Interviewer: An arginine sits in a loop of our target, the chemotaxis protein CheW from Paenibacillaceae, at a site made largely of strands. We are asking what suits a nanobody to that surface, with residues numbered sequentially along each chain.

The target is: MLLEQTQFIEFQIDQERYAFYIEDVQEIIKIQVLKQFPHAIPYVKGVINLRGQIVPVVSLRGLFHYREVEPTKDTRIIFVNHNNSIIGVIVDEVQRVASFSTIQPPPEKVGDMKGSTFVGIGVAEDGLVAIIRIGQIL

The starting nanobody is: QVQLVESGGGLVQAGGSLRLSCVVSGSIPSNYHMGWYRQAPGKQRELVAAILRRGVALYVDSVKGRFTISKDNAKKTVYLQMNSLKPEDTADYFCNLAPGLNSEDGVWGQGTQVTVSS

Co-folded model of the target and the binder:
Amino acid sequence: MLLEQTQFIEFQIDQERYAFYIEDVQEIIKIQVLKQFPHAIPYVKGVINLRGQIVPVVSLRGLFHYREVEPTKDTRIIFVNHNNSIIGVIVDEVQRVASFSTIQPPPEKVGDMKGSTFVGIGVAEDGLVAIIRIGQIL
Amino acid sequence: QVQLVESGGGLVQAGGSLRLSCVVSGSIPSNYHMGWYRQAPGKQRELVAAILRRGVALYVDSVKGRFTISKDNAKKTVYLQMNSLKPEDTADYFCNLAPGLNSEDGVWGQGTQVTVSS
């Protein structure tokens, strides 16, 4: 049996570093025009048909109370699993596959957000990465 | 059943190049991604590069800029072009086909050894 290293998908919102567990990520695509529904919550940007399944797409900037910005060539939608459902999450840029030698408990605050929003803080050589799971932020 | 066969490994001097191939036999489900993993002796297996169904490529930082993952759908083959090889790249390299980036649900090849001498 081969041992598996815990790895993450690292991405950015407003140059702040975040990560999802790699096992939670189903697909990553470039931003595209989304079908809107009436009465959508502000951070819900629309839906996309992903292989016959209607998947809601949310703005992580909206969820984290950042100022919304226009998409760029680097803007991505990360599709993540949550309770046997898939949610698309808009991020500013996907950086890399990351691993961390140390994962610390989150501090009481990460920026303007409560630390309990995050699973932990990954320690990288060049900085800190906030680790999240979608279920803790919805 | 789906089977994966890796090839292209071998012994190469530091600074050299190798191209790994992973040939898929059987039917590839439309929602599967492909990745290259490596495992050095005594270390945990790590994802090195992945190419997602929609063509997005992802890399670990240690190989970014040196390695390139690509696929040829007609040949049912995924490639890993490895340039500027370093002794630290020495490992068994494995191809994986999985519905997400979670390797537990995927199919594995038998591996191909890459040895980079100084």

Designer: Nothing here is measured: the structures are computed, and every effect on binding is judged from a model's rating of the interface.

Interviewer: What about Arg54Met in CDR2, with Leu101Gly in CDR3?

Designer: The starting nanobody has no reliable placement, so neither old residue has a known partner. This mutant ranks lower. Its placement is also uncertain, leaving no contacts to explain why, and we keep the original.

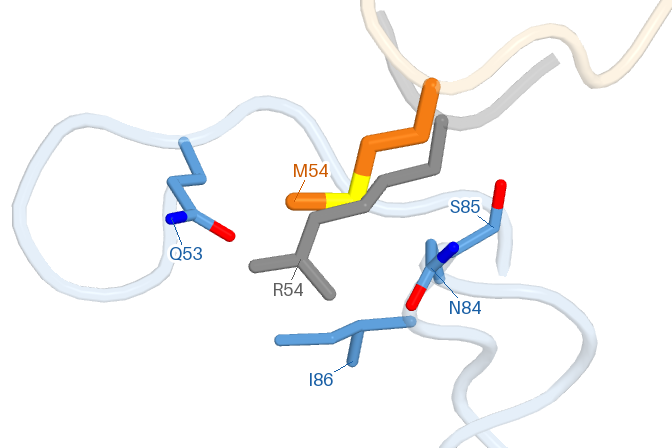
Arg54Met near target Gln53, Asn84, Ser85 and Ile86, with the old binder overlaid on the new pose, the old side chain gray, the new one orange and target residues blue. Here and below, any dashes link polar atoms that lie close in one sampled model; the description keeps to bonds found in a majority of the models.

Interviewer: And Arg54Ser with Gly100Asn, in the same two loops?

Designer: Again there are no dependable contacts beforehand. The pair is expected to help greatly and gives us the working design. Ser54 hydrogen-bonds to target Glu27 and the backbone of Ile28, while Asn100 grazes target Val25 and Gln26. A small hydroxyl side chain may fit close against this strand, though the credit belongs to both changes together.

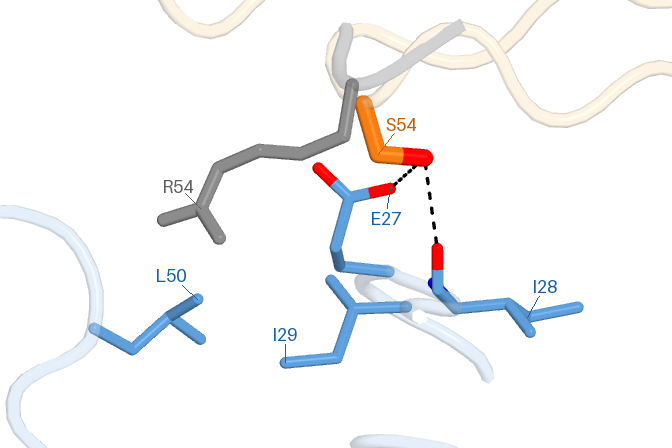
Arg54Ser beside target Glu27, Ile28, Ile29 and Leu50.

Interviewer: What happens with Tyr59Thr in CDR2 and Asn100Asp?

Designer: Tyr59 makes a backbone-to-backbone hydrogen bond with target Val97, and Asn100 has only those light contacts. The mutant ranks lower and is dropped. Thr59 keeps the bond, but Asp100 has no stable partner, and framework Gln44 leaves target Gln5. Losing the ring or adding negative charge near an acidic surface could be responsible.

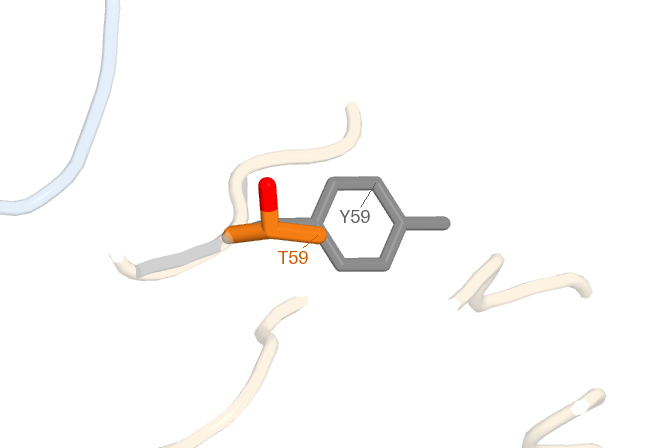
Tyr59Thr, with no target residue near enough to draw.

Interviewer: How does Asn102Arg in CDR3 fare?

Designer: Asn102 has no lasting contact with the target. Arginine is expected to help, and it joins the working design. It lies against Glu23 in a target helix, and framework Glu46 now meets target Gln5. Its reach and positive charge probably suit that acidic spot.

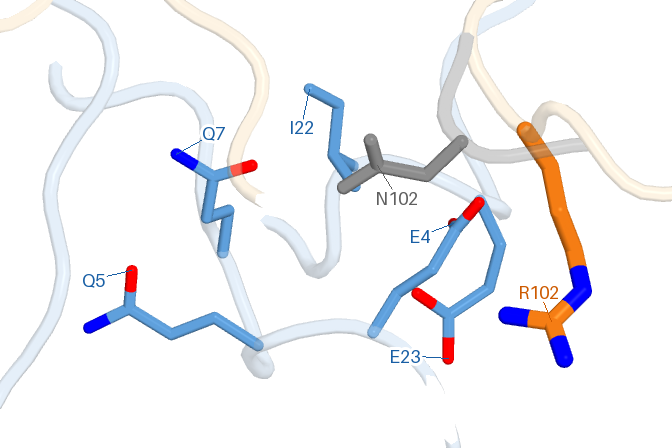
Asn102Arg with target Glu4, Gln5, Gln7, Ile22 and Glu23.

Interviewer: What does Leu58Met do in CDR2?

Designer: Leu58 rests against target Ile28. Methionine ranks far lower, so leucine stays. Met58 reaches target Ile9, Ile28, Val94 and Val97, and the framework gains contact with target Leu2. However, the binder's Leu52 loses target Glu27, Val56 loses Ile28, and Glu46 loses Gln5. The longer side chain may shift the binder, gaining contacts at its neighbors' expense.

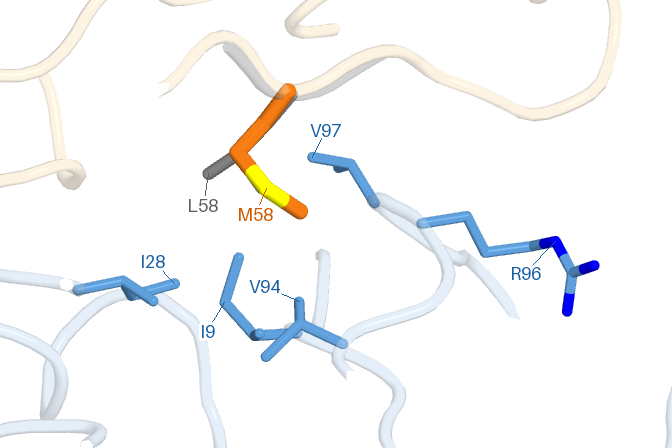
Leu58Met among target Ile9, Ile28, Val94, Arg96 and Val97.

Interviewer: And Tyr59Gly?

Designer: Tyr59 holds target Val97 through its backbone. Glycine is expected to hurt badly and is set aside. That bond survives, but framework Lys64 loses its hydrogen bond to the target's Gln95 backbone and sits near the like-charged Arg96. Leu52 also leaves target Glu27. The ring may support the binder's local shape, which flexible glycine would loosen.

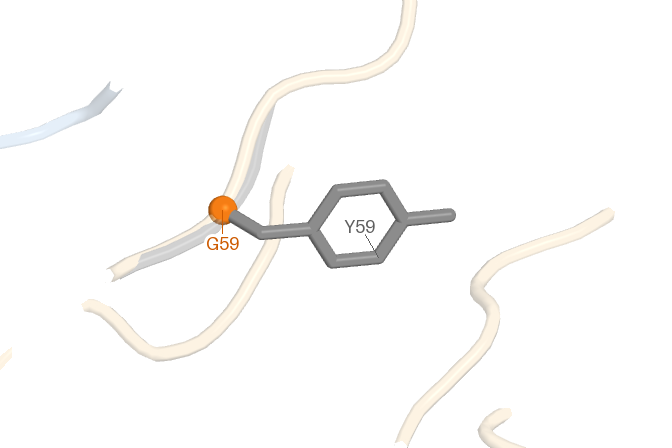
Tyr59Gly, with no target residue in drawing range.

Interviewer: Suppose Leu58Ile comes with Tyr59Pro?

Designer: These are the residues touching target Ile28 and Val97, respectively. The pair ranks much lower and is discarded. Ile58 moves to target Arg96 and Val97, and Pro59 retains a backbone bond. Despite a new salt bridge from Arg53 to target Glu27, the binder's Asn31 loses its hydrogen bond to target Arg51, and Val56 leaves target Ile28. Altered branching or proline's rigid ring may distort this stretch.

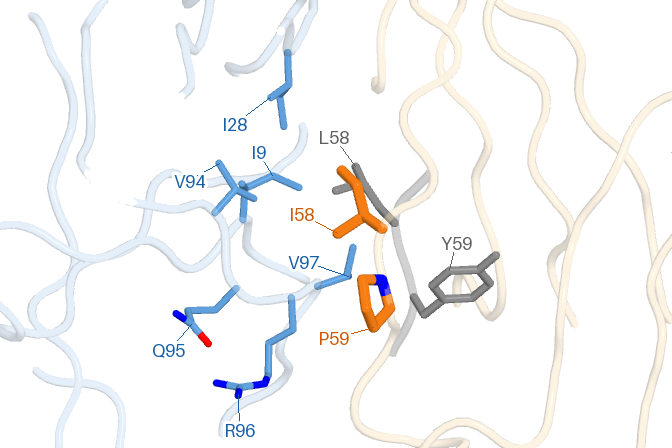
Leu58Ile and Tyr59Pro with target Ile9, Ile28, Val94, Gln95, Arg96 and Val97.

Interviewer: What about Ser54Asn with Pro99Ala in CDR3?

Designer: Ser54 bonds to target Glu27 and the Ile28 backbone, while Pro99 brushes target Gln26. Together the changes are expected to hurt severely, and neither is kept. The binder can no longer be placed reliably. Asparagine may be too bulky where serine fits, although alanine could also contribute.

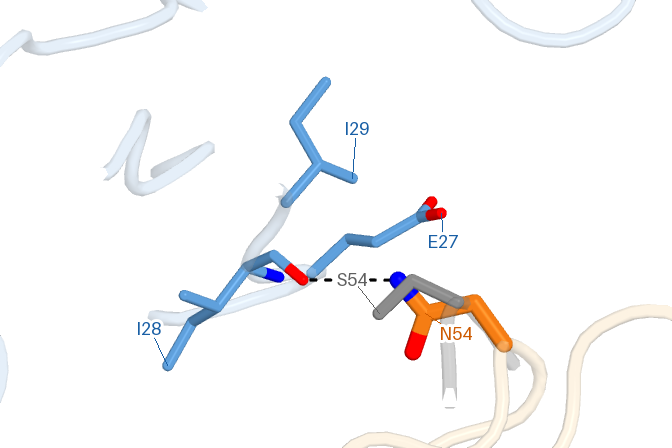
Ser54Asn beside target Glu27, Ile28 and Ile29.

Interviewer: How about Leu52Gln and Arg53Lys, both in CDR2?

Designer: Leu52 lies against target Glu27 and Ile28, and Arg53 against the loop arginine, target Arg51. This mutant falls far down the ranking, leaving the working design as it is. Gln52 bonds to the target's Ile28 backbone, but Lys53 finds no steady partner, and Ser54 loses its bond to target Glu27. A polar bond may be a poor trade for leucine's hydrophobic contact, though lysine's part cannot be separated.

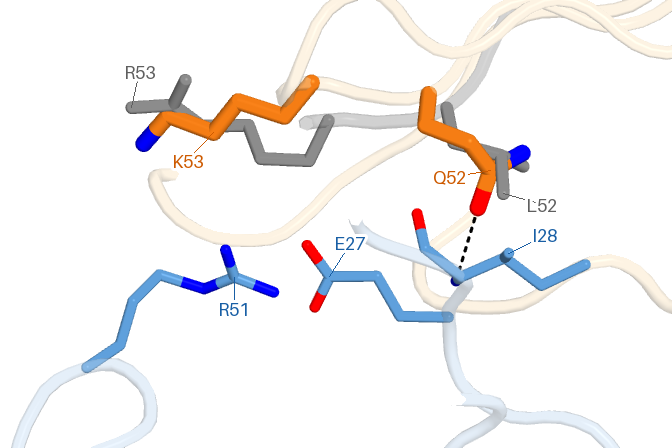
Leu52Gln and Arg53Lys with target Glu27, Ile28 and Arg51.

Interviewer: And Val56Thr in CDR2 with Pro99Gly?

Designer: Val56 sits against target Ile28, and Pro99 skims target Gln26. The ranking is about level, so we carry neither forward. Thr56 keeps the Ile28 contact and adds a hydrogen bond to its backbone, while Gly99 still brushes Gln26. Threonine's valine-like shape probably preserves the fit, and proline seems dispensable in this pairing.

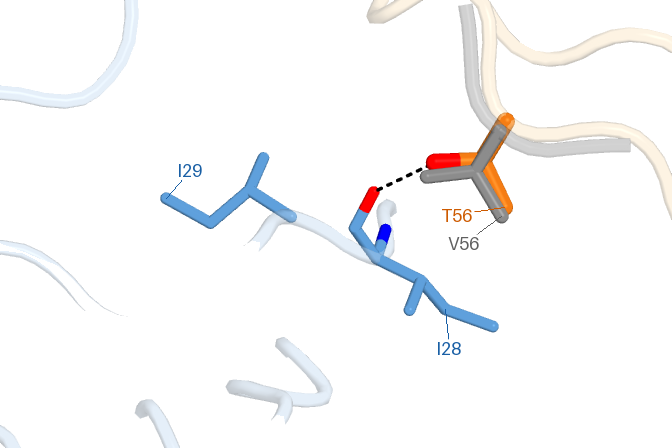
Val56Thr beside target Ile28 and Ile29.

Interviewer: What does Arg102Leu do?

Designer: Arg102 leans on target Glu23. Leucine is expected to hurt, so arginine remains. Leu102 gives up Glu23 and only grazes target Ile22, which suggests this position benefits from length and positive charge more than from hydrophobicity.

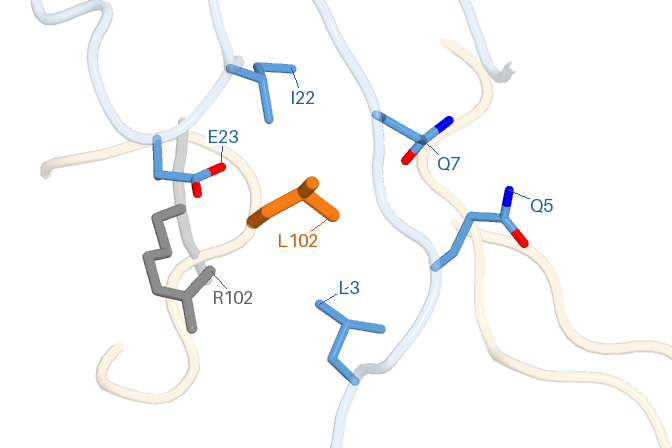
Arg102Leu with target Leu3, Gln5, Gln7, Ile22 and Glu23.

Interviewer: And Leu101Ala next door?

Designer: Leu101 nestles against target Ile22 and Val25. Alanine ranks far lower and is rejected. It keeps Val25 and gains a backbone hydrogen bond there, but loses Ile22, while the binder's Lys64 approaches the positive target Arg96. A methyl group is probably too small to cover this hydrophobic patch.

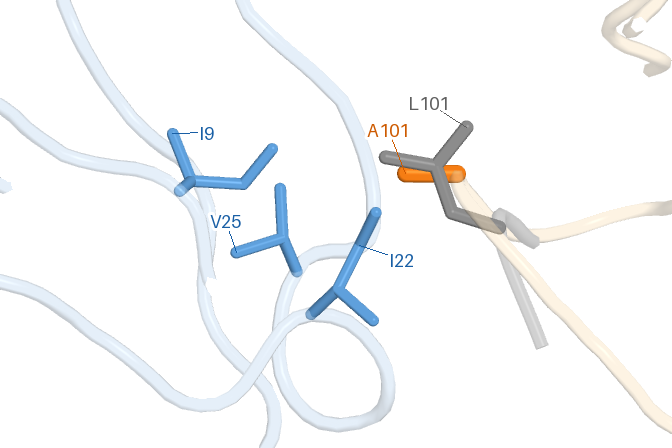
Leu101Ala with target Ile9, Ile22 and Val25.

Interviewer: What comes of Val56Ile?

Designer: Val56 touches target Ile28. This change is expected to help and enters the working design. Ile56 spans target Ile28 and Ile29, and the extra hydrophobic surface may be the reason. It apparently outweighs some losses: the binder's Leu52 contact and Ser54 hydrogen bond with target Glu27, and the Asn31 bond to target Arg51.

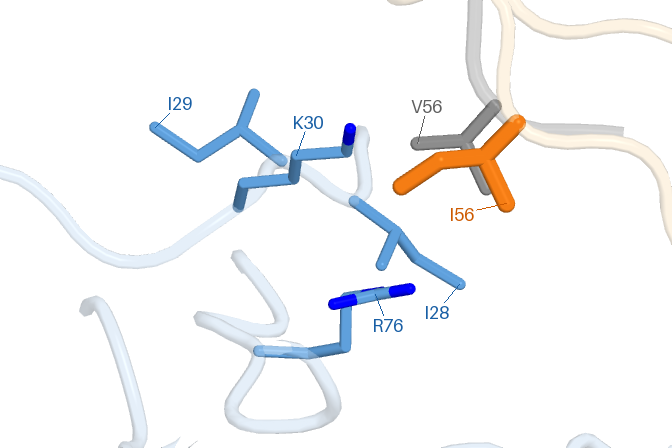
Val56Ile with target Ile28, Ile29, Lys30 and Arg76.

Interviewer: What about Asn31Tyr in CDR1 with Arg53Glu?

Designer: Asn31 now rests against target Arg51. Arg53 forms a salt bridge with target Glu27 but also presses against Arg51, a like charge. The mutant ranks higher and becomes the working design. Tyr31 lies against target Arg51 and hydrogen-bonds to Glu27, which Glu53 only brushes. Ser54 regains its bond to that glutamate, and Ile56 shifts from target Ile29 to Lys30 and Arg76. Aromatic contact and relief of charge repulsion could both contribute, but neither change is isolated.

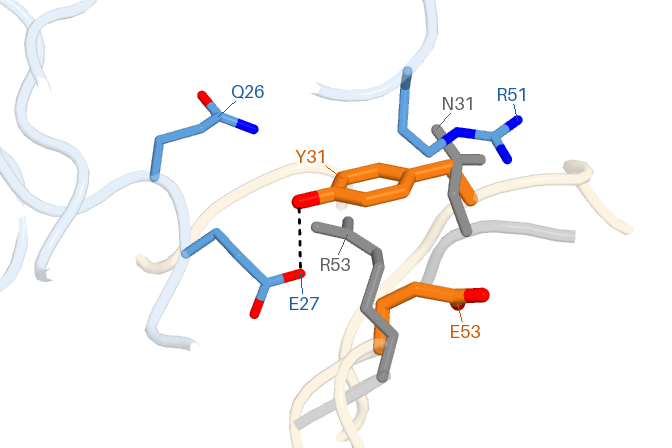
Asn31Tyr and Arg53Glu with target Gln26, Glu27 and Arg51.

Interviewer: And Ser30Gly in CDR1 with Tyr59Phe?

Designer: Ser30 has no stable partner, and Tyr59 has its backbone bond to target Val97. No real difference is expected, and neither change is adopted. Gly30 remains free of steady contact, and Phe59 keeps the bond. Given the threonine, glycine and proline mutants, the ring seems to matter more than its hydroxyl.

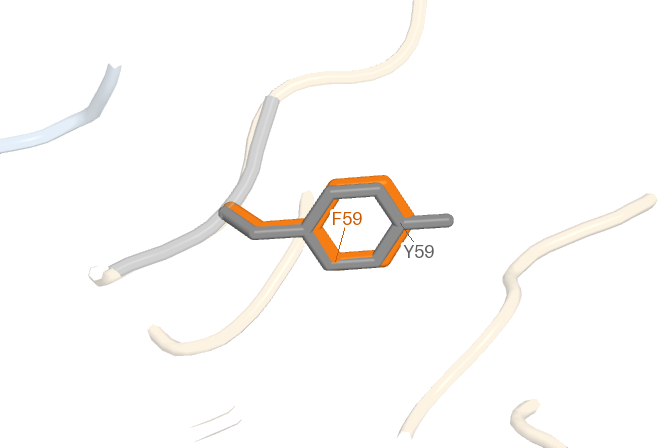
Tyr59Phe, with no target residue close enough to show.

Interviewer: Which design comes out best overall?

Designer: The one carrying Asn31Tyr, Arg53Glu, Arg54Ser, Val56Ile, Gly100Asn and Asn102Arg. It ranks far above the start and has a confidently predicted interface, though whether it really binds is unknown.

Its sequence is: QVQLVESGGGLVQAGGSLRLSCVVSGSIPSYYHMGWYRQAPGKQRELVAAILESGIALYVDSVKGRFTISKDNAKKTVYLQMNSLKPEDTADYFCNLAPNLRSEDGVWGQGTQVTVSS

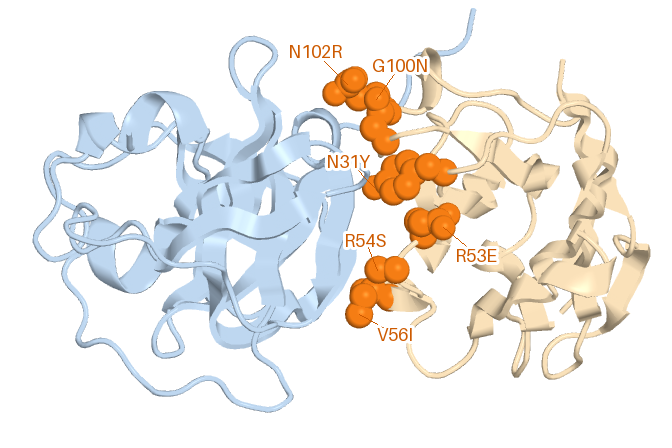
The final complex, with the target pale blue, the binder pale orange and side chains that differ from the start as orange spheres.

Interviewer: So what does this target want from a binder?

Designer: Along the target strand from Glu27 to Lys30, the predictions favor a small hydrogen-bonding serine at binder position 54, leucines at 52 and 58 against target Ile28, and isoleucine at 56. Near target Arg51 they favor Tyr31 together with Glu53. In CDR3 they favor a sizable hydrophobic residue at 101 over target Ile22 and Val25, and a long, positive one at 102 beside target Glu23. Position 59 appears to want an aromatic ring while its backbone bonds to target Val97.

The framework also carries part of the modelled interface, with salt bridges from Arg45 to target Glu4 and from Asp61 to target Arg96. The predictions argue against shrinking binder positions 59 or 101, putting methionine at 58 or leucine at 102, and probably against bulk at 54 or positive charges crowding the target's arginines.